The target is a PD(D/E)XK endonuclease domain-containing protein from Pseudomonadota.

Target sequence: MKPEYIGEYGEIAVYKELLKQNYEVYRAASKIQEGWDIVVINNDQVIRIQVKTTILENKSTNNSFKIHDNYNILVLVVLSLRDEELSKQDNFYIMTKNEVMKIQGNNKLLSTTSSKGGKCTVIKEISENVNKWNKIKEFKNGKNN

Starting binder sequence: MLREFEIAEASELAVEDGIVTVEATLDGVRLAIRVSSDVVEIRAFEDPDDPDIVIVVQRTADGRPSAFPVELEN

Predicted structure:
Amino acid sequence: MKPEYIGEYGEIAVYKELLKQNYEVYRAASKIQEGWDIVVINNDQVIRIQVKTTILENKSTNNSFKIHDNYNILVLVVLSLRDEELSKQDNFYIMTKNEVMKIQGNNKLLSTTSSKGGKCTVIKEISENVNKWNKIKEFKNGKNN
Amino acid sequence: MLREFEIAEASELAVEDGIVTVEATLDGVRLAIRVSSDVVEIRAFEDPDDPDIVIVVQRTADGRPSAFPVELEN
């Protein structure tokens, strides 16, 4: 799959999931706009969502992303496209901006996977956030989320 | 509380090349929003994290729902 298709697939996957959960949701009108890809209107909140998408390859793949500052929640989408477990669903890792900043620290890029012995996995600090969709429902603008 | 702009009914006076200017107001602040003439739904919200930004959400008759930011001018 071409790299640009992977990103668009991930954005659509997040958008689809938010529709399934019955959110009022909008995709960014322009691909040039930085910082967020999706907006959710929820219980008096405007939630700006940035989406990053990766594939776990079984070789030394590090998936590191530039994270733009202009967002509230980051969703990492991990696709199940490339191994014997293709029947498994895609995984979503939901993190607030503050959580992402803590994981990234002073690094220029957010590292999302690690490789050992040819096996690529989501890093521990991110993996604990799997499918935490309640962070969107409970989000409050102006809080330390 | 989400702060939503009041949208004035579209004025056809500002139609240029399929673009319509819609006026939005909130607490005396006025904003001109330029959208395609086929937009059938528009809402605008103050960005709670940036007082100079308005988040516009829209739906066109033939398109998917979308959103874009607009900077306020004073």
């Amino acid at each position: 799959m071409k790299p640009e298709y992977i990103g668009e697939y991930g954005e659509i996957a997040v958008y689809k999931e938010l529709l399934k959960q019955n959110y009022e949701v909008y995709r960014a009108a322009s691909k040039i706009q930085e910082g967020w890809d999706i907006v959710v209107i929820n219980n008096d909140q405007v939630i700006r969502i940035q989406v990053k998408t990766t594939i776990l390859e079984n070789k030394s793949t590090n998936n590191s992303f530039k994270i733009h500052d202009n967002y509230n929640i980051l969703v990492l989408v991990v696709l199940s496209l490339r191994d014997e477990e293709l029947s498994k669903q895609d995984n979503f890792y939901i993190m607030t901006k503050n959580e992402v900043m803590k994981i990234q620290g002073n690094n220029k890029l957010l590292s999302t996977t690690s490789s050992k012995g040819g096996k690529c996995t989501v890093i521990k600090e991110i993996s604990e956030n799997v499918n935490k969709w309640n962070k969107i429902k409970e989000f409050k603008n102006g809080k330390n989320n | 509380m989400l702060r939503e702009f009041e949208i004035a009914e579209a004025s056809e006076l500002a139609v240029e090349d399929g673009i319509v200017t819609v006026e939005a107001t909130l607490d005396g602040v006025r904003l001109a929003i330029r959208v395609s003439s086929d937009v059938v739904e528009i809402r605008a919200f103050e960005d709670p994290d940036d007082p100079d930004i308005v988040i516009v959400v829209q739906r066109t008759a033939d398109g998917r729902p979308s959103a874009f930011p607009v900077e306020l001018e004073n």

All structures and binding effects here are model predictions, and experiments might show otherwise.

The first candidate carries the binder replacements A67E/F68W, and its complex is predicted to be much looser than that of the starting design. A67, on binder strand 5, forms backbone hydrogen bonds with target R27 and A29 and rests against target W36 and V39. E67 keeps no stable contact, W68 only grazes the target A29 that F68 lay against, and the binder shifts. A charged side chain probably fits poorly at 67, although the replacements are not separated.

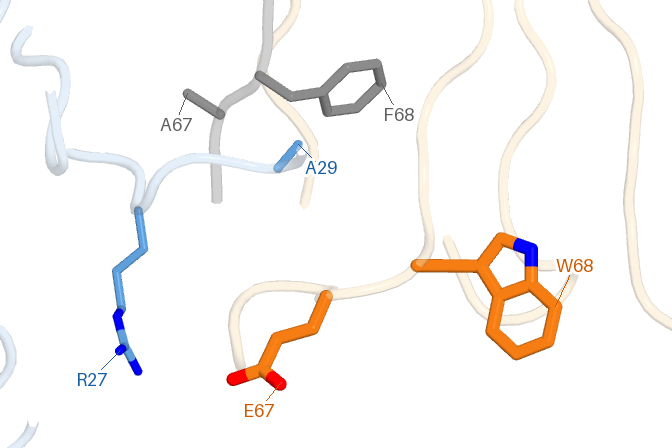
A67E/F68W near target R27 and A29, with the old binder laid onto the new pose, old side chains in gray, new ones in orange and target residues in blue. Throughout, dashed lines are the polar contacts of just the one model drawn; the discussion ignores those that don't recur across predictions.

If D49N is tested, it is expected to come out behind the starting design. Binder loop residue D49 forms a salt bridge with target R48 and a hydrogen bond with target N72. Asparagine hydrogen-bonds to both but is neutral, which suggests that the charge matters.

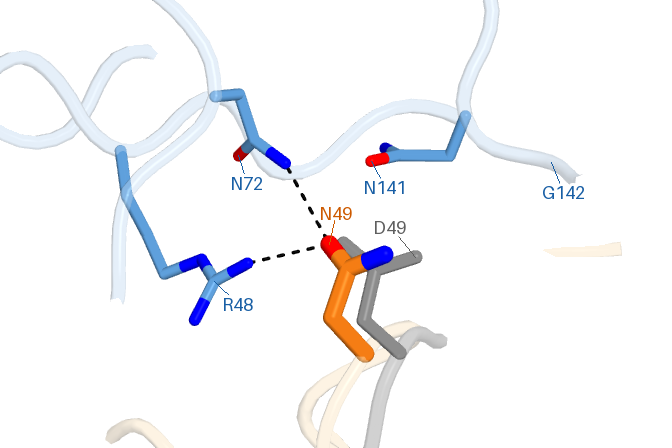
D49N with target R48, N72 and N141.

For mutant P69T, predicted target binding is preserved. P69, on binder strand 5, lies against target Q33 and W36, whereas threonine retains only W36. The Q33 contact seems dispensable, and the starting design is kept.

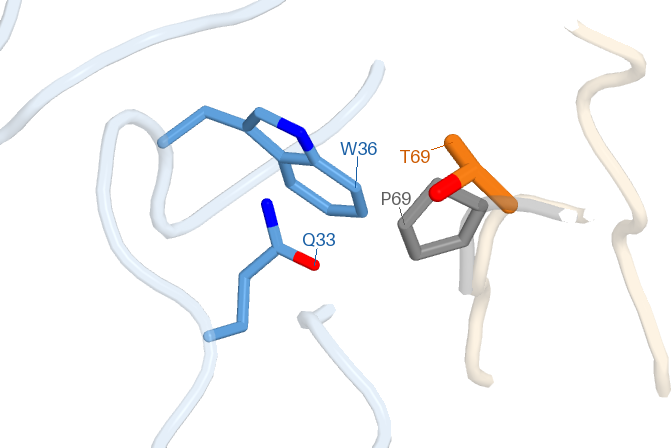
P69T with target Q33 and W36.

In the L2I/T66-bearing candidate, L2I/S66T, the binder's modelled hold on the target is stronger. Loop residue I2 keeps leucine's backbone hydrogen bond with target D44 and its contact with target V46, while its side chain trades target D44 for N141. T66, on strand 5, meets target A29 as serine did. Binder M1, P48 and I55 gain contacts with target D44, R48 and W36, respectively, though binder D49 loses its bond to target N72. The β-branched side chains may settle the interface, but neither can be credited alone. Both are carried forward in the best design so far.

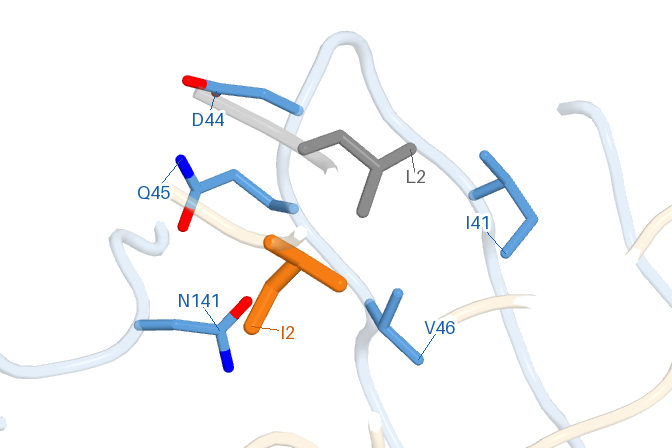
L2I with target D44, V46 and N141.

The I2E/P65V candidate's predicted binding falls far short of the best design so far. V65, on binder strand 5, retains proline's contact with target Y26 and backbone hydrogen bond with target R27. E2 loses isoleucine's contacts and brings a negative charge close to target D44, and the gains at binder M1, P48 and I55 disappear. Repulsion at position 2 is a plausible cause, though it is not isolated.

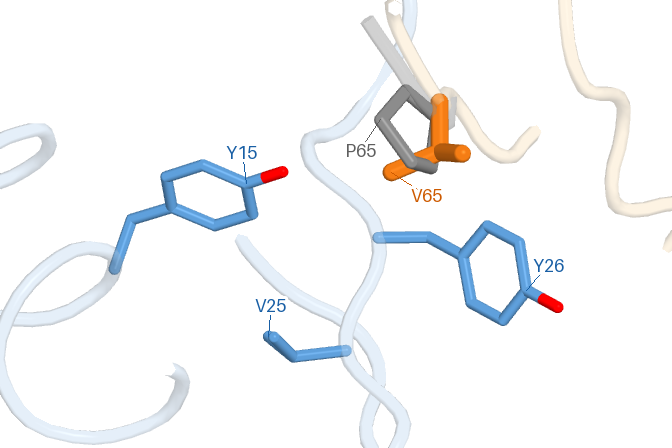
P65V with target Y15, V25 and Y26.

D49N, now made in the L2I/S66T background, looks like a large step backward in predicted binding. Hydrogen bonds to target R48 and N72, with some packing against R48, take the place of the salt bridge, and binder I2 loses its backbone bond to target D44. Both backgrounds thus point to a preference for negative charge at 49.

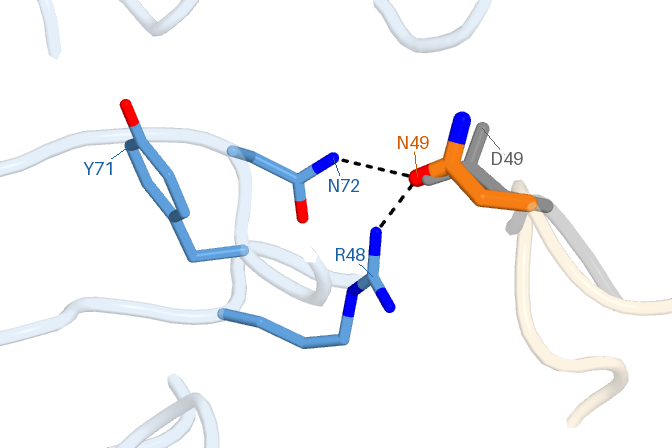
D49N with target R48, Y71 and N72.

The complex with T66M is likely looser, as modelled, than with the best design so far. Methionine touches target A29 as threonine does, and binder P65 gains a contact with target Y15. However, the backbone hydrogen bonds from binder I2 to target D44 and from binder P65 to target R27 are lost. The longer side chain may disturb the alignment of the chains.

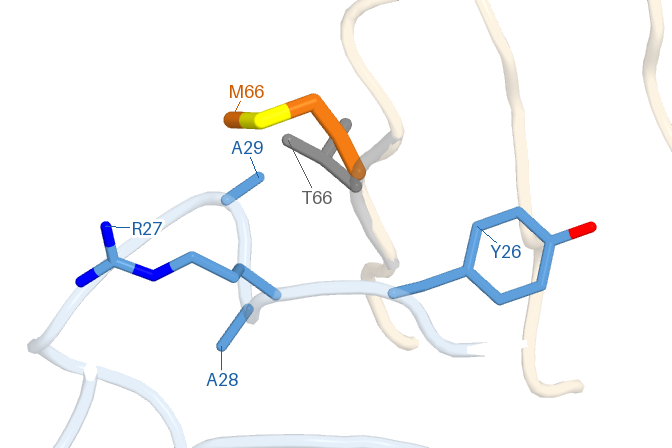
T66M with target Y26, R27, A28 and A29.

If P65K is tested, it should, by prediction, come out ahead of the best design so far. Lysine keeps proline's contact with target Y26 and its backbone bond to target R27, so the contacts do not explain the gain. Proline generally suits strands poorly, and removing it may relieve strain, although the earlier valine, paired with I2E, cannot confirm this. P65K is carried forward with L2I/S66T.

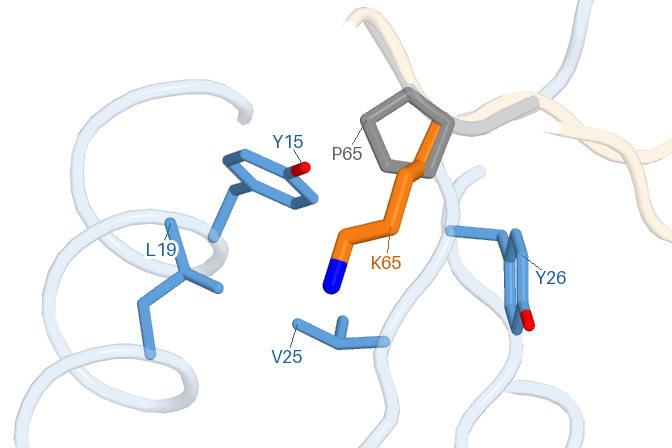
P65K with target Y15, L19, V25 and Y26.

For mutant I2E/V57E, computed target binding is greatly diminished. Binder I2 normally contacts target D44, V46 and N141, while V57, on binder strand 4, lies against target Y26. The candidate cannot be placed reliably on the target, so its contacts are unknown. Either glutamate could be responsible, since each puts a charge where a nonpolar side chain sat.

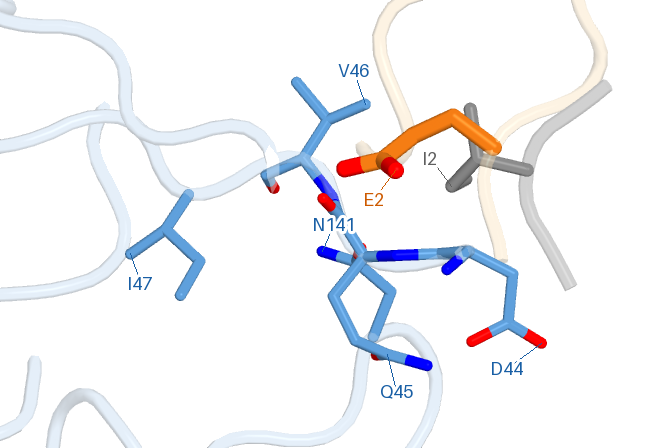
I2E near target D44, V46 and N141, with the variant laid onto the earlier design's pose.

In the S36P/P69T candidate, the binder's predicted hold is essentially unchanged. Position 36, on binder strand 2, makes no lasting target contact as serine or proline. T69 only brushes target Q33 and W36, again suggesting that proline's closer fit contributes little. Neither replacement is kept.

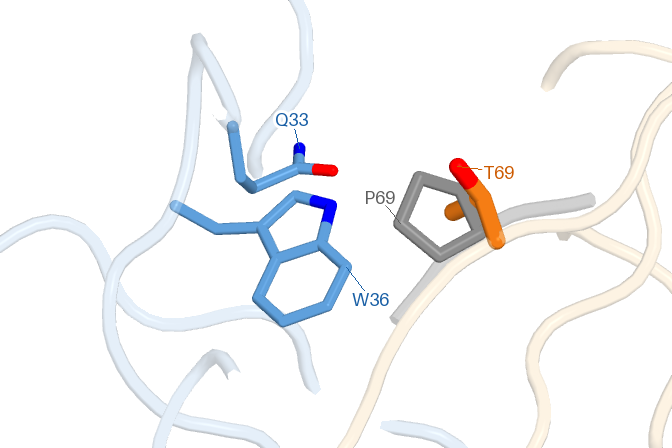
P69T with target Q33 and W36.

The I55M/A67D candidate's modelled binding greatly underperforms the best design so far. Binder I55, on strand 4, and A67 both rest against target W36 and V39, and with both replaced no dependable binding arrangement emerges. Aspartate at 67 would bring charge to a nonpolar patch beside the backbone pairing, though methionine may also contribute.

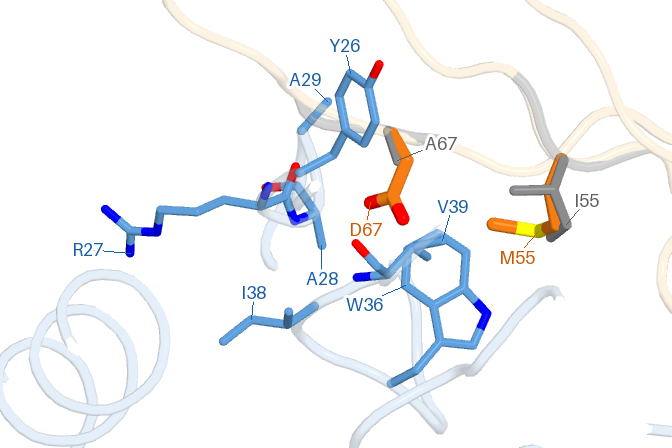
I55M/A67D near target R27, A29, W36 and V39, with the variant laid onto the earlier design's pose.

V57L/A67G looks like a step backward in predicted binding. Leucine extends the reach of binder position 57 from target Y26 to V39 and I41. Glycine keeps the backbone bonds to target R27 and A29 but lacks the methyl group that met target W36 and V39. Binder M1 and I2 also lose their interactions with target D44. The missing methyl may outweigh leucine's added contacts, but the pair does not settle this.

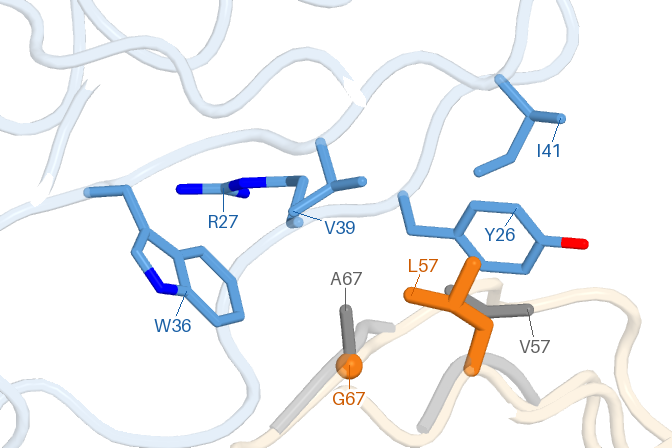
V57L/A67G with target Y26, R27, W36, V39 and I41.

The complex with I55M/Q58R is predicted to be looser than with the best design so far. Methionine keeps isoleucine's contacts with target W36 and V39 and adds V46 and R48. On the same binder strand, Q58 grazes target Y26, and arginine grazes target A29 as well. Contacts also rearrange elsewhere, with binder P48 leaving target R48 and binder I2 leaving target N141. The added contacts bring no net benefit, and the cause of the decline is unclear.

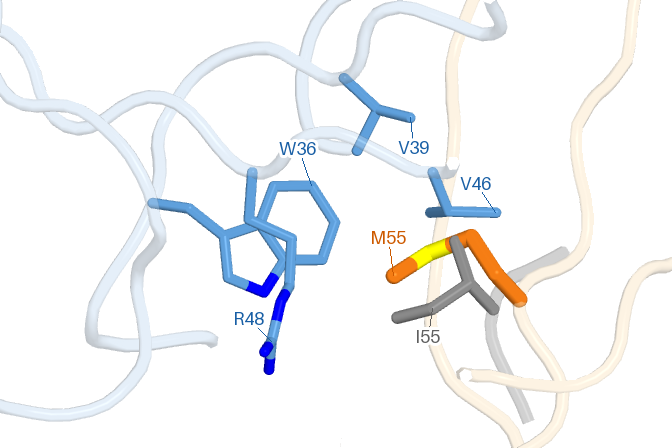
I55M with target W36, V39, V46 and R48.

If M1S is tested, it is expected to come out level with the best design so far. The binder's first residue touches target D44 as either methionine or serine, so a long side chain seems unnecessary. M1 is retained.

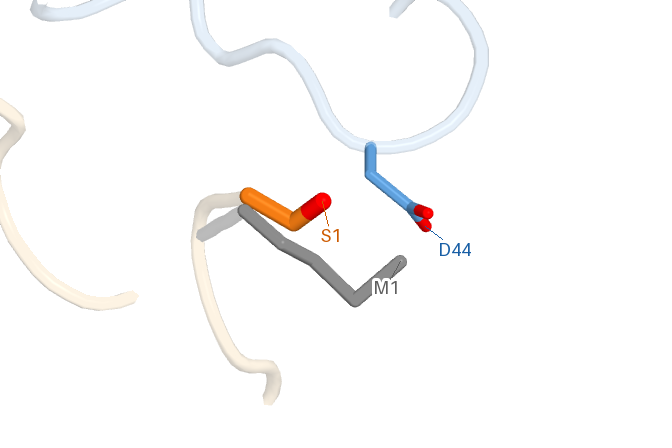
M1S with target D44.

For mutant I42P, predicted target binding is diminished. Neither residue makes a stable target contact, and the only contact change is added packing of binder D49 against target R48. Proline lacks a backbone NH and may distort binder strand 3, which carries the interface residues R43 and F45.

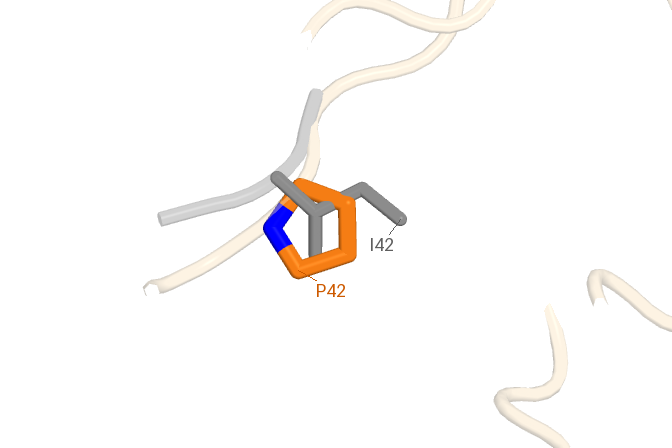
I42P, with no target residue close enough to be drawn.

In the A67L candidate, the binder's computed hold is much weaker. Alanine fits against target W36 and V39 while pairing with target R27 and A29, whereas leucine yields no trustworthy placement. This lone replacement suggests that even a nonpolar side chain can be too large here, and crowding could also account for the glutamate and aspartate candidates.

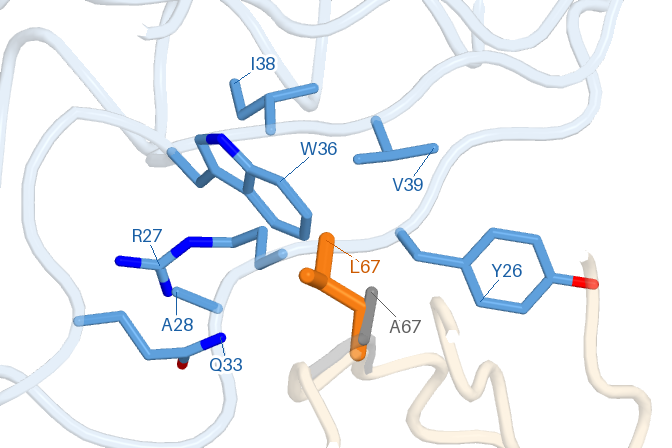
A67L with target R27, W36 and V39.

The best design overall carries L2I/P65K/S66T. It is predicted to bind far better than the starting design, with a confidently modelled interface.

Final binder sequence: MIREFEIAEASELAVEDGIVTVEATLDGVRLAIRVSSDVVEIRAFEDPDDPDIVIVVQRTADGRKTAFPVELEN

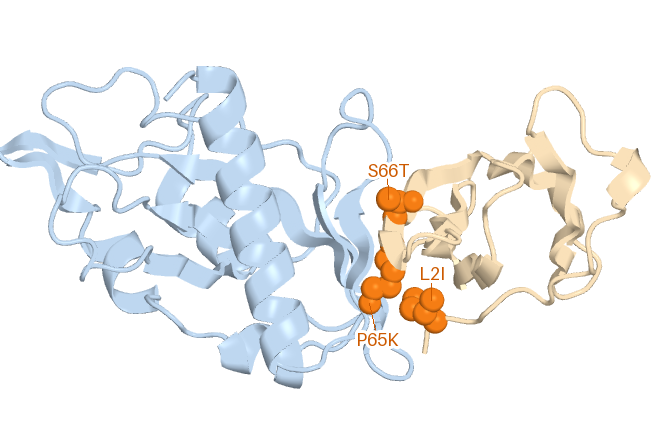
The whole final complex, with the target in pale blue, the binder in pale orange and the side chains that differ from the start as orange spheres.

The predictions favor a binder whose strand 5 pairs through its backbone with target R27 and A29. Alanine suits binder position 67 against target W36 and V39, threonine does better than methionine at 66, and lysine does better than proline at 65. Nonpolar binder residues I2, F45, I55 and V57 cover the target surface formed by Y26, W36, V39, I41 and V46, with I2 also bonding to the backbone of target D44. Binder D47 and D49 offer negative charge to target R48, and binder R43 pairs with target E24, although of these only position 49 is varied. Binder positions 1, 36 and 69 tolerate the replacements tried.

The predictions disfavor a larger side chain at binder position 67, loss of charge at 49 and proline at 42. On the less certain evidence of paired replacements, they also disfavor glutamate at 2 or 57, methionine at 55 and glycine at 67.